Designing an antibody against regulatory protein zeste

The target is regulatory protein zeste from Portunus trituberculatus.

Target sequence: MITEVLVELVKEHFDVLNDKSTKFYALNKKAQAWQEIAGKFCDSTGHLKTPLQLHKIWENIKASRLATLKRPAAVGPLE

Starting antibody Fv, numbered sequentially along each chain: VH: EVQLQQSGPELVKPGASVKISCKTSGYTYTDYNMYWVKQSLGKSLEWIGGNIGNGIYTTYKQFFKGKATLTVDKSSSTAYMELRSLTSEDSAVYYCARNLNPNVFPPAFWGQGTSVTVSS VL: DIVMTQSQKFMSTSVGDRVSVTCKSSQNIDNHLAWYQQKPGQSPKALIYSASTRYSGVPDHFTGSGSGTDFTLTISNVQSADLAEYFCQQNYDPPATFGGGTKLEIK

Co-folded model of the target and the binder:
Amino acid sequence: MITEVLVELVKEHFDVLNDKSTKFYALNKKAQAWQEIAGKFCDSTGHLKTPLQLHKIWENIKASRLATLKRPAAVGPLE
Amino acid sequence: EVQLQQSGPELVKPGASVKISCKTSGYTYTDYNMYWVKQSLGKSLEWIGGNIGNGIYTTYKQFFKGKATLTVDKSSSTAYMELRSLTSEDSAVYYCARNLNPNVFPPAFWGQGTSVTVSS
Amino acid sequence: DIVMTQSQKFMSTSVGDRVSVTCKSSQNIDNHLAWYQQKPGQSPKALIYSASTRYSGVPDHFTGSGSGTDFTLTISNVQSADLAEYFCQQNYDPPATFGGGTKLEIK
Repeated sequence: MITEVLVELVKEHFDVLNDKSTKFYALNKKAQAWQEIAGKFCDSTGHLKTPLQLHKIWENIKASRLATLKRPAAVGPLE
Repeated sequence: EVQLQQSGPELVKPGASVKISCKTSGYTYTDYNMYWVKQSLGKSLEWIGGNIGNGIYTTYKQFFKGKATLTVDKSSSTAYMELRSLTSEDSAVYYCARNLNPNVFPPAFWGQGTSVTVSS
Repeated sequence: DIVMTQSQKFMSTSVGDRVSVTCKSSQNIDNHLAWYQQKPGQSPKALIYSASTRYSGVPDHFTGSGSGTDFTLTISNVQSADLAEYFCQQNYDPPATFGGGTKLEIK
């Protein structure tokens, strides 16, 4: 249920979060999206998670799904 | 007025590490970016990297990957840069700098600089 | 990495003159260009972002112009307080590279 809340919030911000651009404006939009997700997540679940914590949880979910699909590791985390 | 206060000068031997601090006025700056810049004596400014959105993302110039580690401690409103495996080429003044607001990305407010001298 | 070139390393001028500091990027950066002033022994001071927008408190005799690859900082009615080094920086794509600087001298 808590994981499902995060997944739905990520889906609401999908266009921003799935943007492959490394440009500064794209990085800043992604960071802003995580701030919004953190606010909504805490409001919906009562669990206080930081944007960074939720971003890490989501990256772990993606890594688990990619490993299941046996996809090449062509896309790394942003630096 | 936003102010960035950096830790004091460092005189160290080759191979050592240093950790430079950068404390901002105020204690909530979610969505702000903190950048680090190197300036060797008489030379231009060199961008090292940055913590984007209070550290949600971190980006480095390729040369500085493995040399520098950029972190943020939200509870103390302090950013850190650790430089490892120092050589004489690392001797420089290092600046932290914060952007103006979430929509204006470049460095706007600069710390006073921290001198690092690597000497045998 | 995007290379930022300031072809004039030194410029000499007189109080009251108009000078132009140029900056060229190795690729299109739209308007994602900032200008900085650094006086001897001091930290850089932000002058301009988005190629032409002055930060609050920056005198209006500093004017930024250009887009794409060619950018100019114009200093009109130069004052003795404008003795400094001027740097451009792109903030389009990391790493956010700086130009080599232009030292402005007042004769």

All structures here are modeled, so every effect on binding is a prediction rather than a measurement.

Relative to the starting design, heavy-chain P102L+N103K with light-chain N91W+P94Q strengthens the predicted association. Heavy-chain Pro102 only grazes the target, whereas Leu102 rests against target Ala31, Gln32 and Gln35 and hydrogen-bonds through its backbone to Asn28 and Gln32. Heavy-chain Lys103 stays peripheral. Light-chain Trp91 brings a broad ring against target Phe24, and light-chain Gln94 adds a hydrogen bond to the backbone of target Thr22. Their contributions cannot be separated, and all four replacements carry forward.

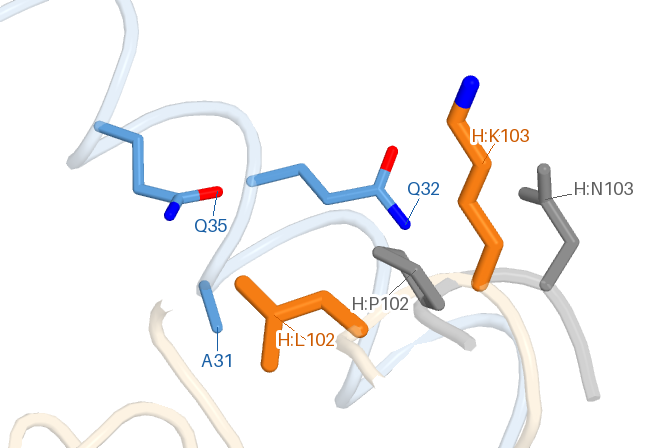
Heavy-chain P102L+N103K, with old side chains in gray, new ones in orange, and target Ala31, Gln32 and Gln35 in blue. Dashes in these pictures mark polar contacts in a single prediction; the text goes by what most predictions agree on, which may be fewer bonds.

Modeling suggests that heavy-chain Y57T with light-chain D93I+A96Q greatly loosens binding versus the best design so far. The variant gives up the heavy-chain Tyr57 ring, which lies against target Leu27, Lys30, Trp34 and His55, and the side chains that hydrogen-bond to target Trp34 and Thr22. No reliable bound structure emerges, so the new contacts are unknown, and the variant is dropped.

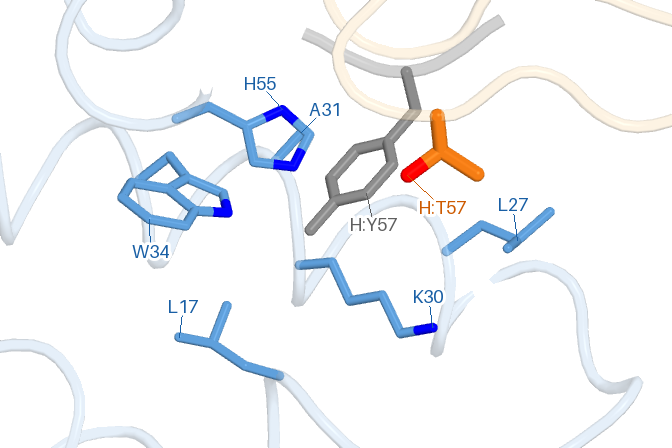
Heavy-chain Y57T, shown with target Leu27, Lys30, Trp34 and His55.

The variant with heavy-chain N99T and light-chain Q94A+A96G is predicted to bind about as well as the best design so far. Light-chain Ala94 still touches target Phe24 and bonds to Thr22 backbone to backbone, which needs no polar side chain. Light-chain Gly96 largely lets go of target Phe24, but heavy-chain Tyr35 now meets that ring, perhaps compensating. Heavy-chain position 99 has no lasting contact either way. Nothing carries forward.

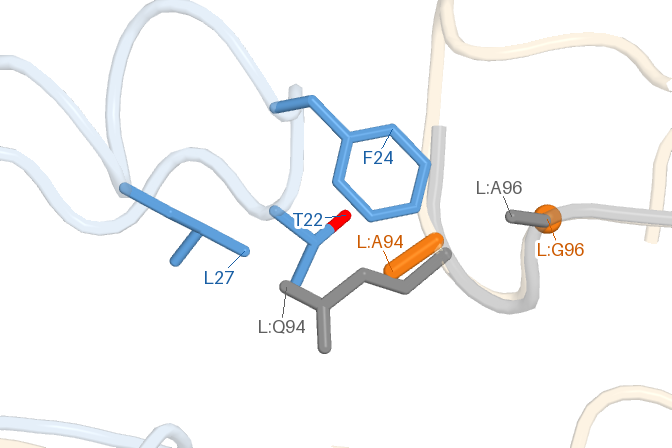
Light-chain Q94A+A96G beside target Thr22, Phe24 and Leu27.

Predicted affinity for heavy-chain Y57R with light-chain Q94S+A96M is severely compromised against the best design so far, which stays in place. Again the complex cannot be modeled reliably. A flexible, charged arginine may be a poor substitute for the ring beside target Trp34, and methionine may crowd target Phe24 where alanine fits.

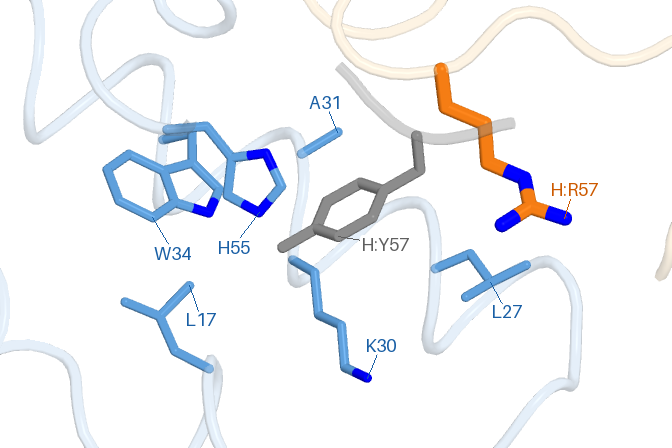
Heavy-chain Y57R, shown with target Leu27, Lys30, Trp34 and His55.

Relative to the best design so far, heavy-chain L102P with light-chain D30E+W91N+Q94L weakens the predicted association. The restored proline loses leucine's packing on target Ala31, Gln32 and Gln35, along with the backbone bond to Asn28. Light-chain Asn91 still meets target Phe24, light-chain Leu94 adds target Leu27, and light-chain Glu30 makes no stable contact. The result fits a role for the heavy-chain leucine or light-chain tryptophan, and both are retained.

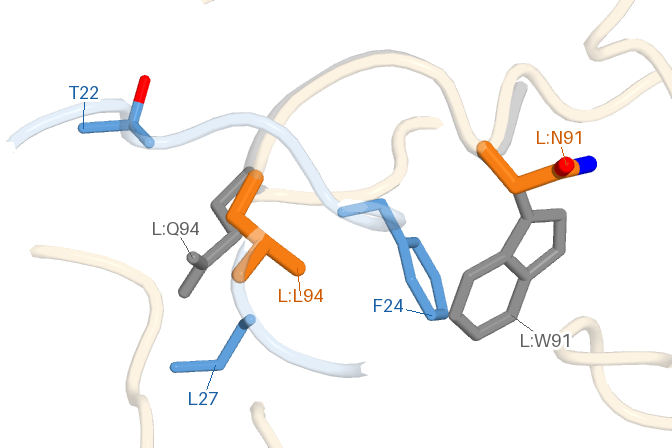
Light-chain W91N+Q94L beside target Thr22, Phe24 and Leu27.

The modeled complex suggests that heavy-chain N54D+N99T with light-chain D30E tightens binding versus the best design so far. Heavy-chain Asn54 only brushes target Leu52. The aspartate packs against target Pro51 and Leu52 and hydrogen-bonds to Thr50 and the Leu52 backbone. A carboxylate plausibly suits this spot, since the start of a helix exposes backbone NH groups. The other two replacements have no steady contacts, though indirect effects remain possible. All three carry forward.

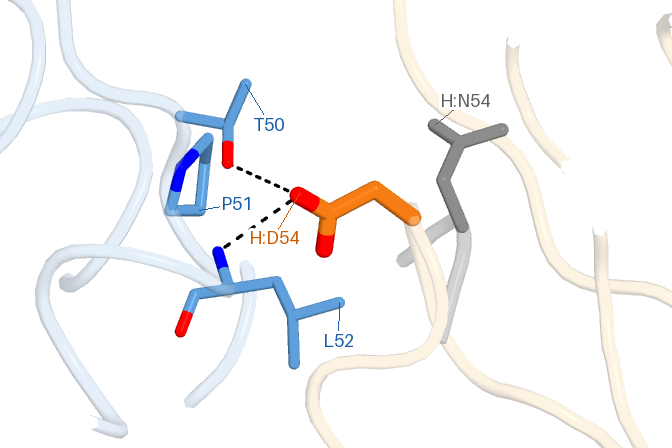
Heavy-chain N54D beside target Thr50, Pro51 and Leu52.

The variant with heavy-chain D54Y+Y57W and light-chain W91F is expected to bind far worse than this updated design. Heavy-chain Tyr54 reaches target Ala31 and Gln35 but gives up the bonds to Thr50 and Leu52. Heavy-chain Trp57 touches target Trp34 without hydrogen-bonding to it, while light-chain Phe91 stays on target Phe24. Larger rings apparently do not repay the lost polar contacts, and the variant is set aside.

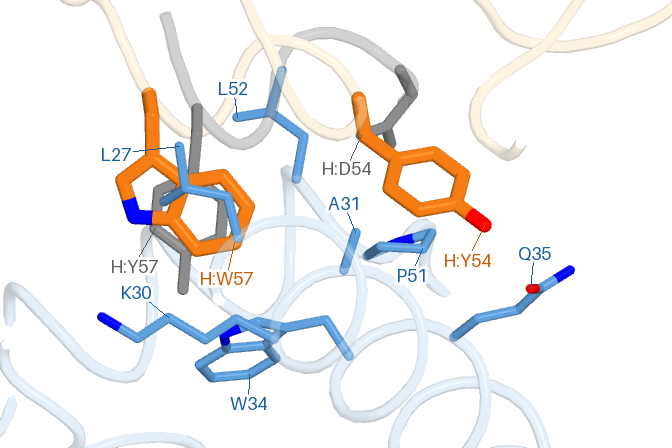
Heavy-chain D54Y+Y57W among target Ala31, Trp34, Gln35, Pro51 and Leu52.

Computed affinity for heavy-chain D54E+L102D with light-chain W91V+Q94I falls far below that of the best design so far. Heavy-chain Glu54 keeps the charge but loses the hydrogen bonds, suggesting that length matters. Heavy-chain Asp102 loses leucine's packing along the target helix, and light-chain Val91 hardly reaches target Phe24. Light-chain Ile94 adds contact with target Leu27, but none of these replacements is kept.

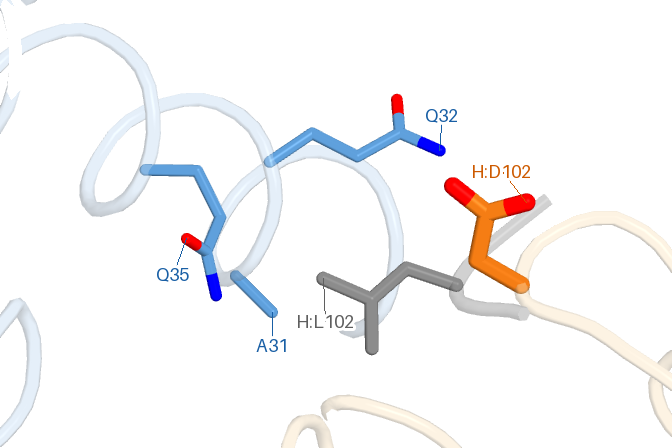
Heavy-chain L102D beside target Ala31, Gln32 and Gln35.

Relative to the best design so far, heavy-chain D31Q with light-chain Q94A+A96N greatly weakens the predicted association and is discarded. Heavy-chain Gln31 trades a hydrogen bond to target Gln35 for packing on Gln35 and Pro51. Both new light-chain residues only skim target Phe24, which also loses heavy-chain Trp47 while gaining heavy-chain Tyr35 and Ile52. A polar asparagine may unsettle the pocket around that ring.

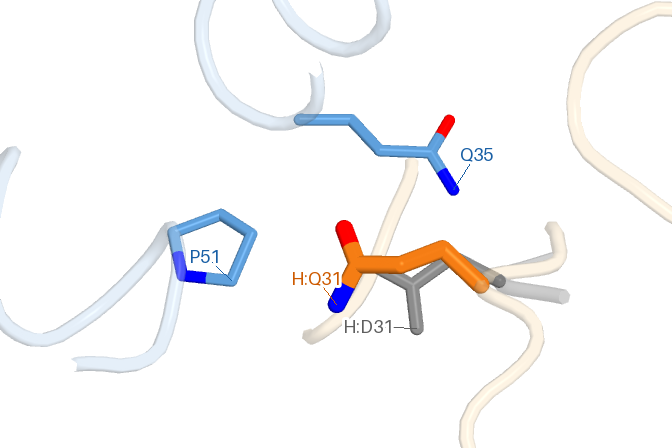
Heavy-chain D31Q beside target Gln35 and Pro51.

The model suggests that heavy-chain D54V+I56R+T59M sharply loosens binding versus the best design so far. Valine cannot make aspartate's side-chain hydrogen bonds. Heavy-chain Ile56 nestles among target Trp34, Pro51, Leu52 and His55, whereas arginine keeps only Leu52, perhaps because its charge suits this largely nonpolar patch poorly. Methionine adds contact with target Phe24, but the variant is dropped.

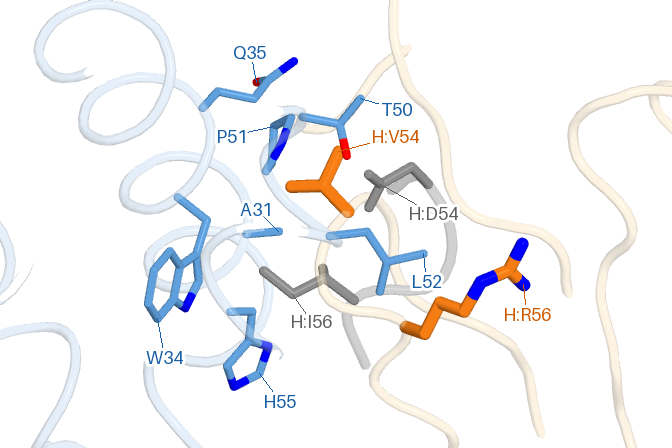
Heavy-chain D54V+I56R among target Trp34, Thr50, Pro51, Leu52 and His55.

The variant with heavy-chain I52L+Y57L+F105Y and light-chain W91F is predicted to bind worse than the best design so far and is not kept. Heavy-chain Leu52 gains target Asn28 and Ala31, and both aromatic swaps preserve their contacts. However, heavy-chain Leu57 loses target Trp34 entirely, and heavy-chain Leu102 loses its bond to target Asn28. These losses seem to outweigh even a new salt bridge between light-chain Asp93 and target Lys23.

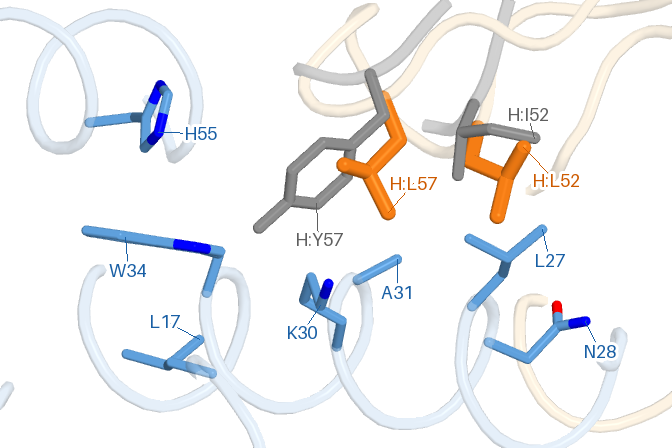
Heavy-chain I52L+Y57L among target Leu27, Asn28, Lys30, Ala31 and Trp34.

Predicted affinity for heavy-chain D31N+Y57W with light-chain Y92F+D93A is reduced, so the best design so far stands. Heavy-chain Asn31 and light-chain Phe92 preserve their predecessors' contacts. Heavy-chain Trp57 again lacks the hydrogen bond to target Trp34, and light-chain Ala93 loses aspartate's bonds to target Thr22 and the Lys23 backbone. Either loss could contribute.

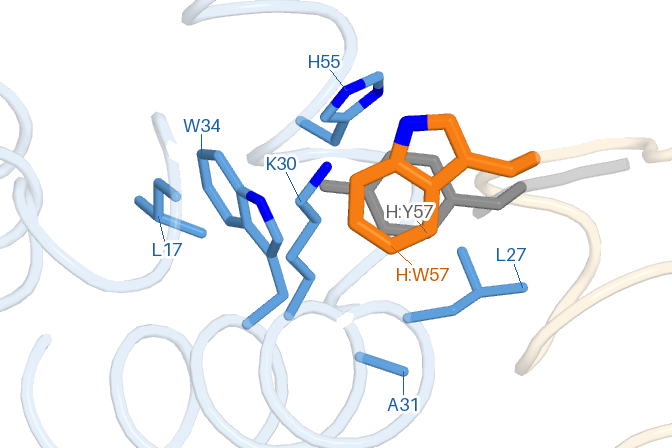
Heavy-chain Y57W beside target Leu27, Lys30, Ala31 and Trp34.

Relative to the best design so far, heavy-chain I52M+L102V with light-chain Y92R+D93N greatly weakens the modeled association and is set aside. Heavy-chain Met52 gains target Phe24, but the shorter heavy-chain Val102 scarcely reaches the target. Light-chain Arg92 puts a positive charge near target Lys23, where repulsion is likely. Light-chain Asn93 keeps the bond to target Thr22 but loses the one to the Lys23 backbone.

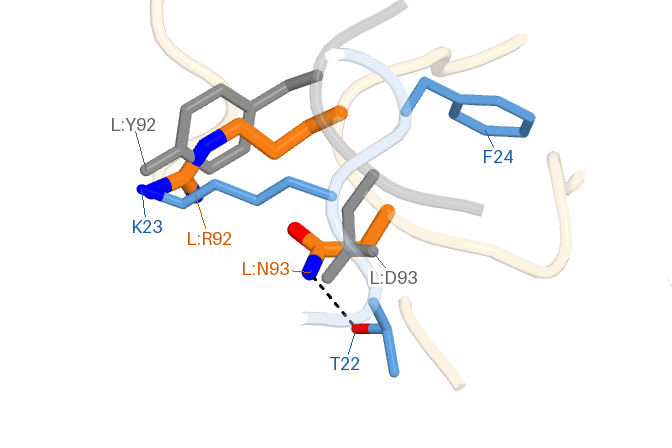
Light-chain Y92R+D93N beside target Thr22, Lys23 and Phe24.

The modeled complex suggests that heavy-chain D54S with light-chain Y92Q+Q94F greatly loosens binding versus the best design so far. Serine makes neither of aspartate's hydrogen bonds, and light-chain Gln92 keeps its backbone bond to target Phe24 but loses tyrosine's packing on Lys23. Light-chain Phe94 spreads over target Thr22, Phe24 and Leu27, apparently without making up the difference. The variant is dropped.

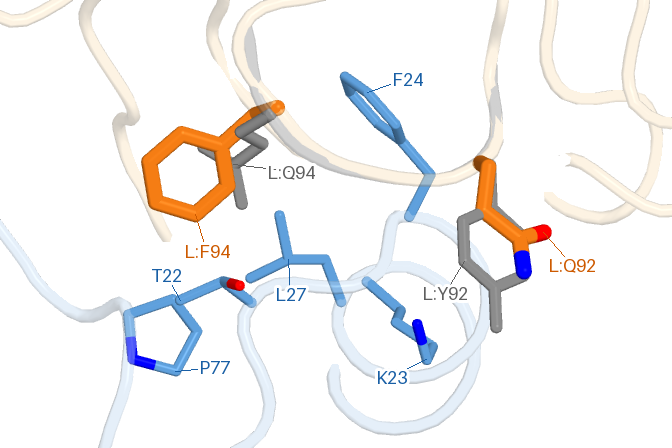
Light-chain Y92Q+Q94F beside target Thr22, Lys23, Phe24 and Leu27.

The variant with heavy-chain D31E+D54V and light-chain Q94N is expected to bind worse than the best design so far and is not kept. Each replacement costs hydrogen bonding, which may explain the decline: heavy-chain Glu31 to target Gln35, heavy-chain Val54 to target Thr50 and Leu52, and light-chain Asn94 to target Thr22.

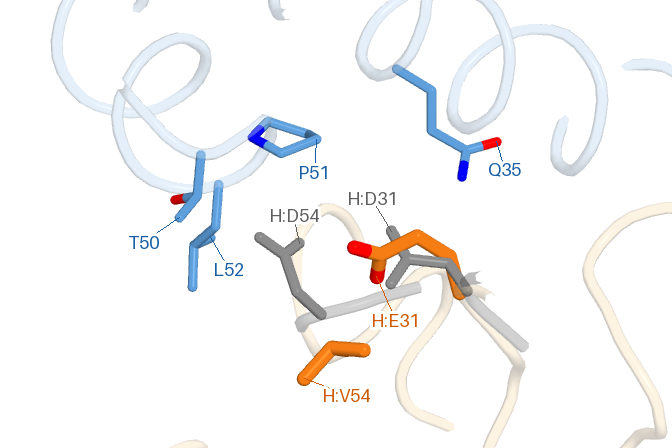
Heavy-chain D31E+D54V beside target Gln35, Thr50, Pro51 and Leu52.

The best design overall combines heavy-chain N54D+N99T+P102L+N103K with light-chain D30E+N91W+P94Q. It is predicted to bind far better than the starting antibody, and its interface is modeled with confidence.

Final sequence: VH: EVQLQQSGPELVKPGASVKISCKTSGYTYTDYNMYWVKQSLGKSLEWIGGNIGDGIYTTYKQFFKGKATLTVDKSSSTAYMELRSLTSEDSAVYYCARTLNLKVFPPAFWGQGTSVTVSS VL: DIVMTQSQKFMSTSVGDRVSVTCKSSQNIENHLAWYQQKPGQSPKALIYSASTRYSGVPDHFTGSGSGTDFTLTISNVQSADLAEYFCQQWYDQPATFGGGTKLEIK

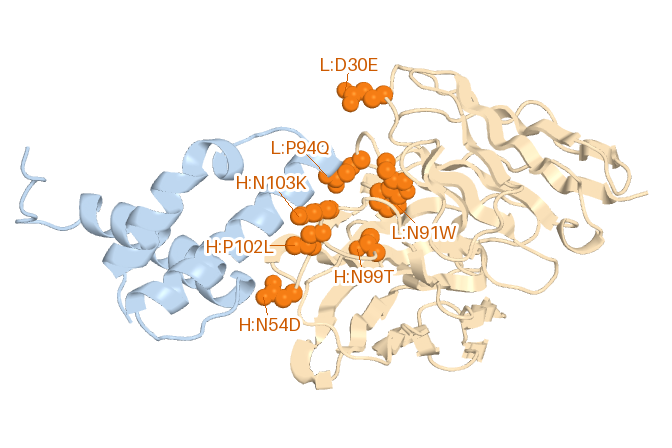
The final complex, with the target in pale blue, the binder in pale orange and side chains that differ from the start as orange spheres.

Because the replacements come in groups, the preferences of single positions are inferences. On the heavy chain, the predictions favor a short carboxylate, Asp54, at target Thr50 and Leu52, and nonpolar Ile56 beside it. They also favor heavy-chain Tyr57, which both packs against and hydrogen-bonds to target Trp34, and heavy-chain Leu102 along target Ala31, Gln32 and Gln35. Every variant that replaces one of these four fares worse. Heavy-chain Asp31 and Asn33 add hydrogen bonds to target Gln35 and Asn28.

Around target Phe24, the predictions favor an aromatic enclosure of heavy-chain Trp47 and Phe105 and light-chain Trp91, with a small residue at light-chain position 96. Light-chain Tyr92 and Asp93 hold the neighboring target Lys23 and Thr22, while light-chain position 94 can reach Thr22 with several different residues. The models argue against bulk at light-chain position 96, positive charge beside target Lys23, and trading well-placed hydrogen bonds for extra packing.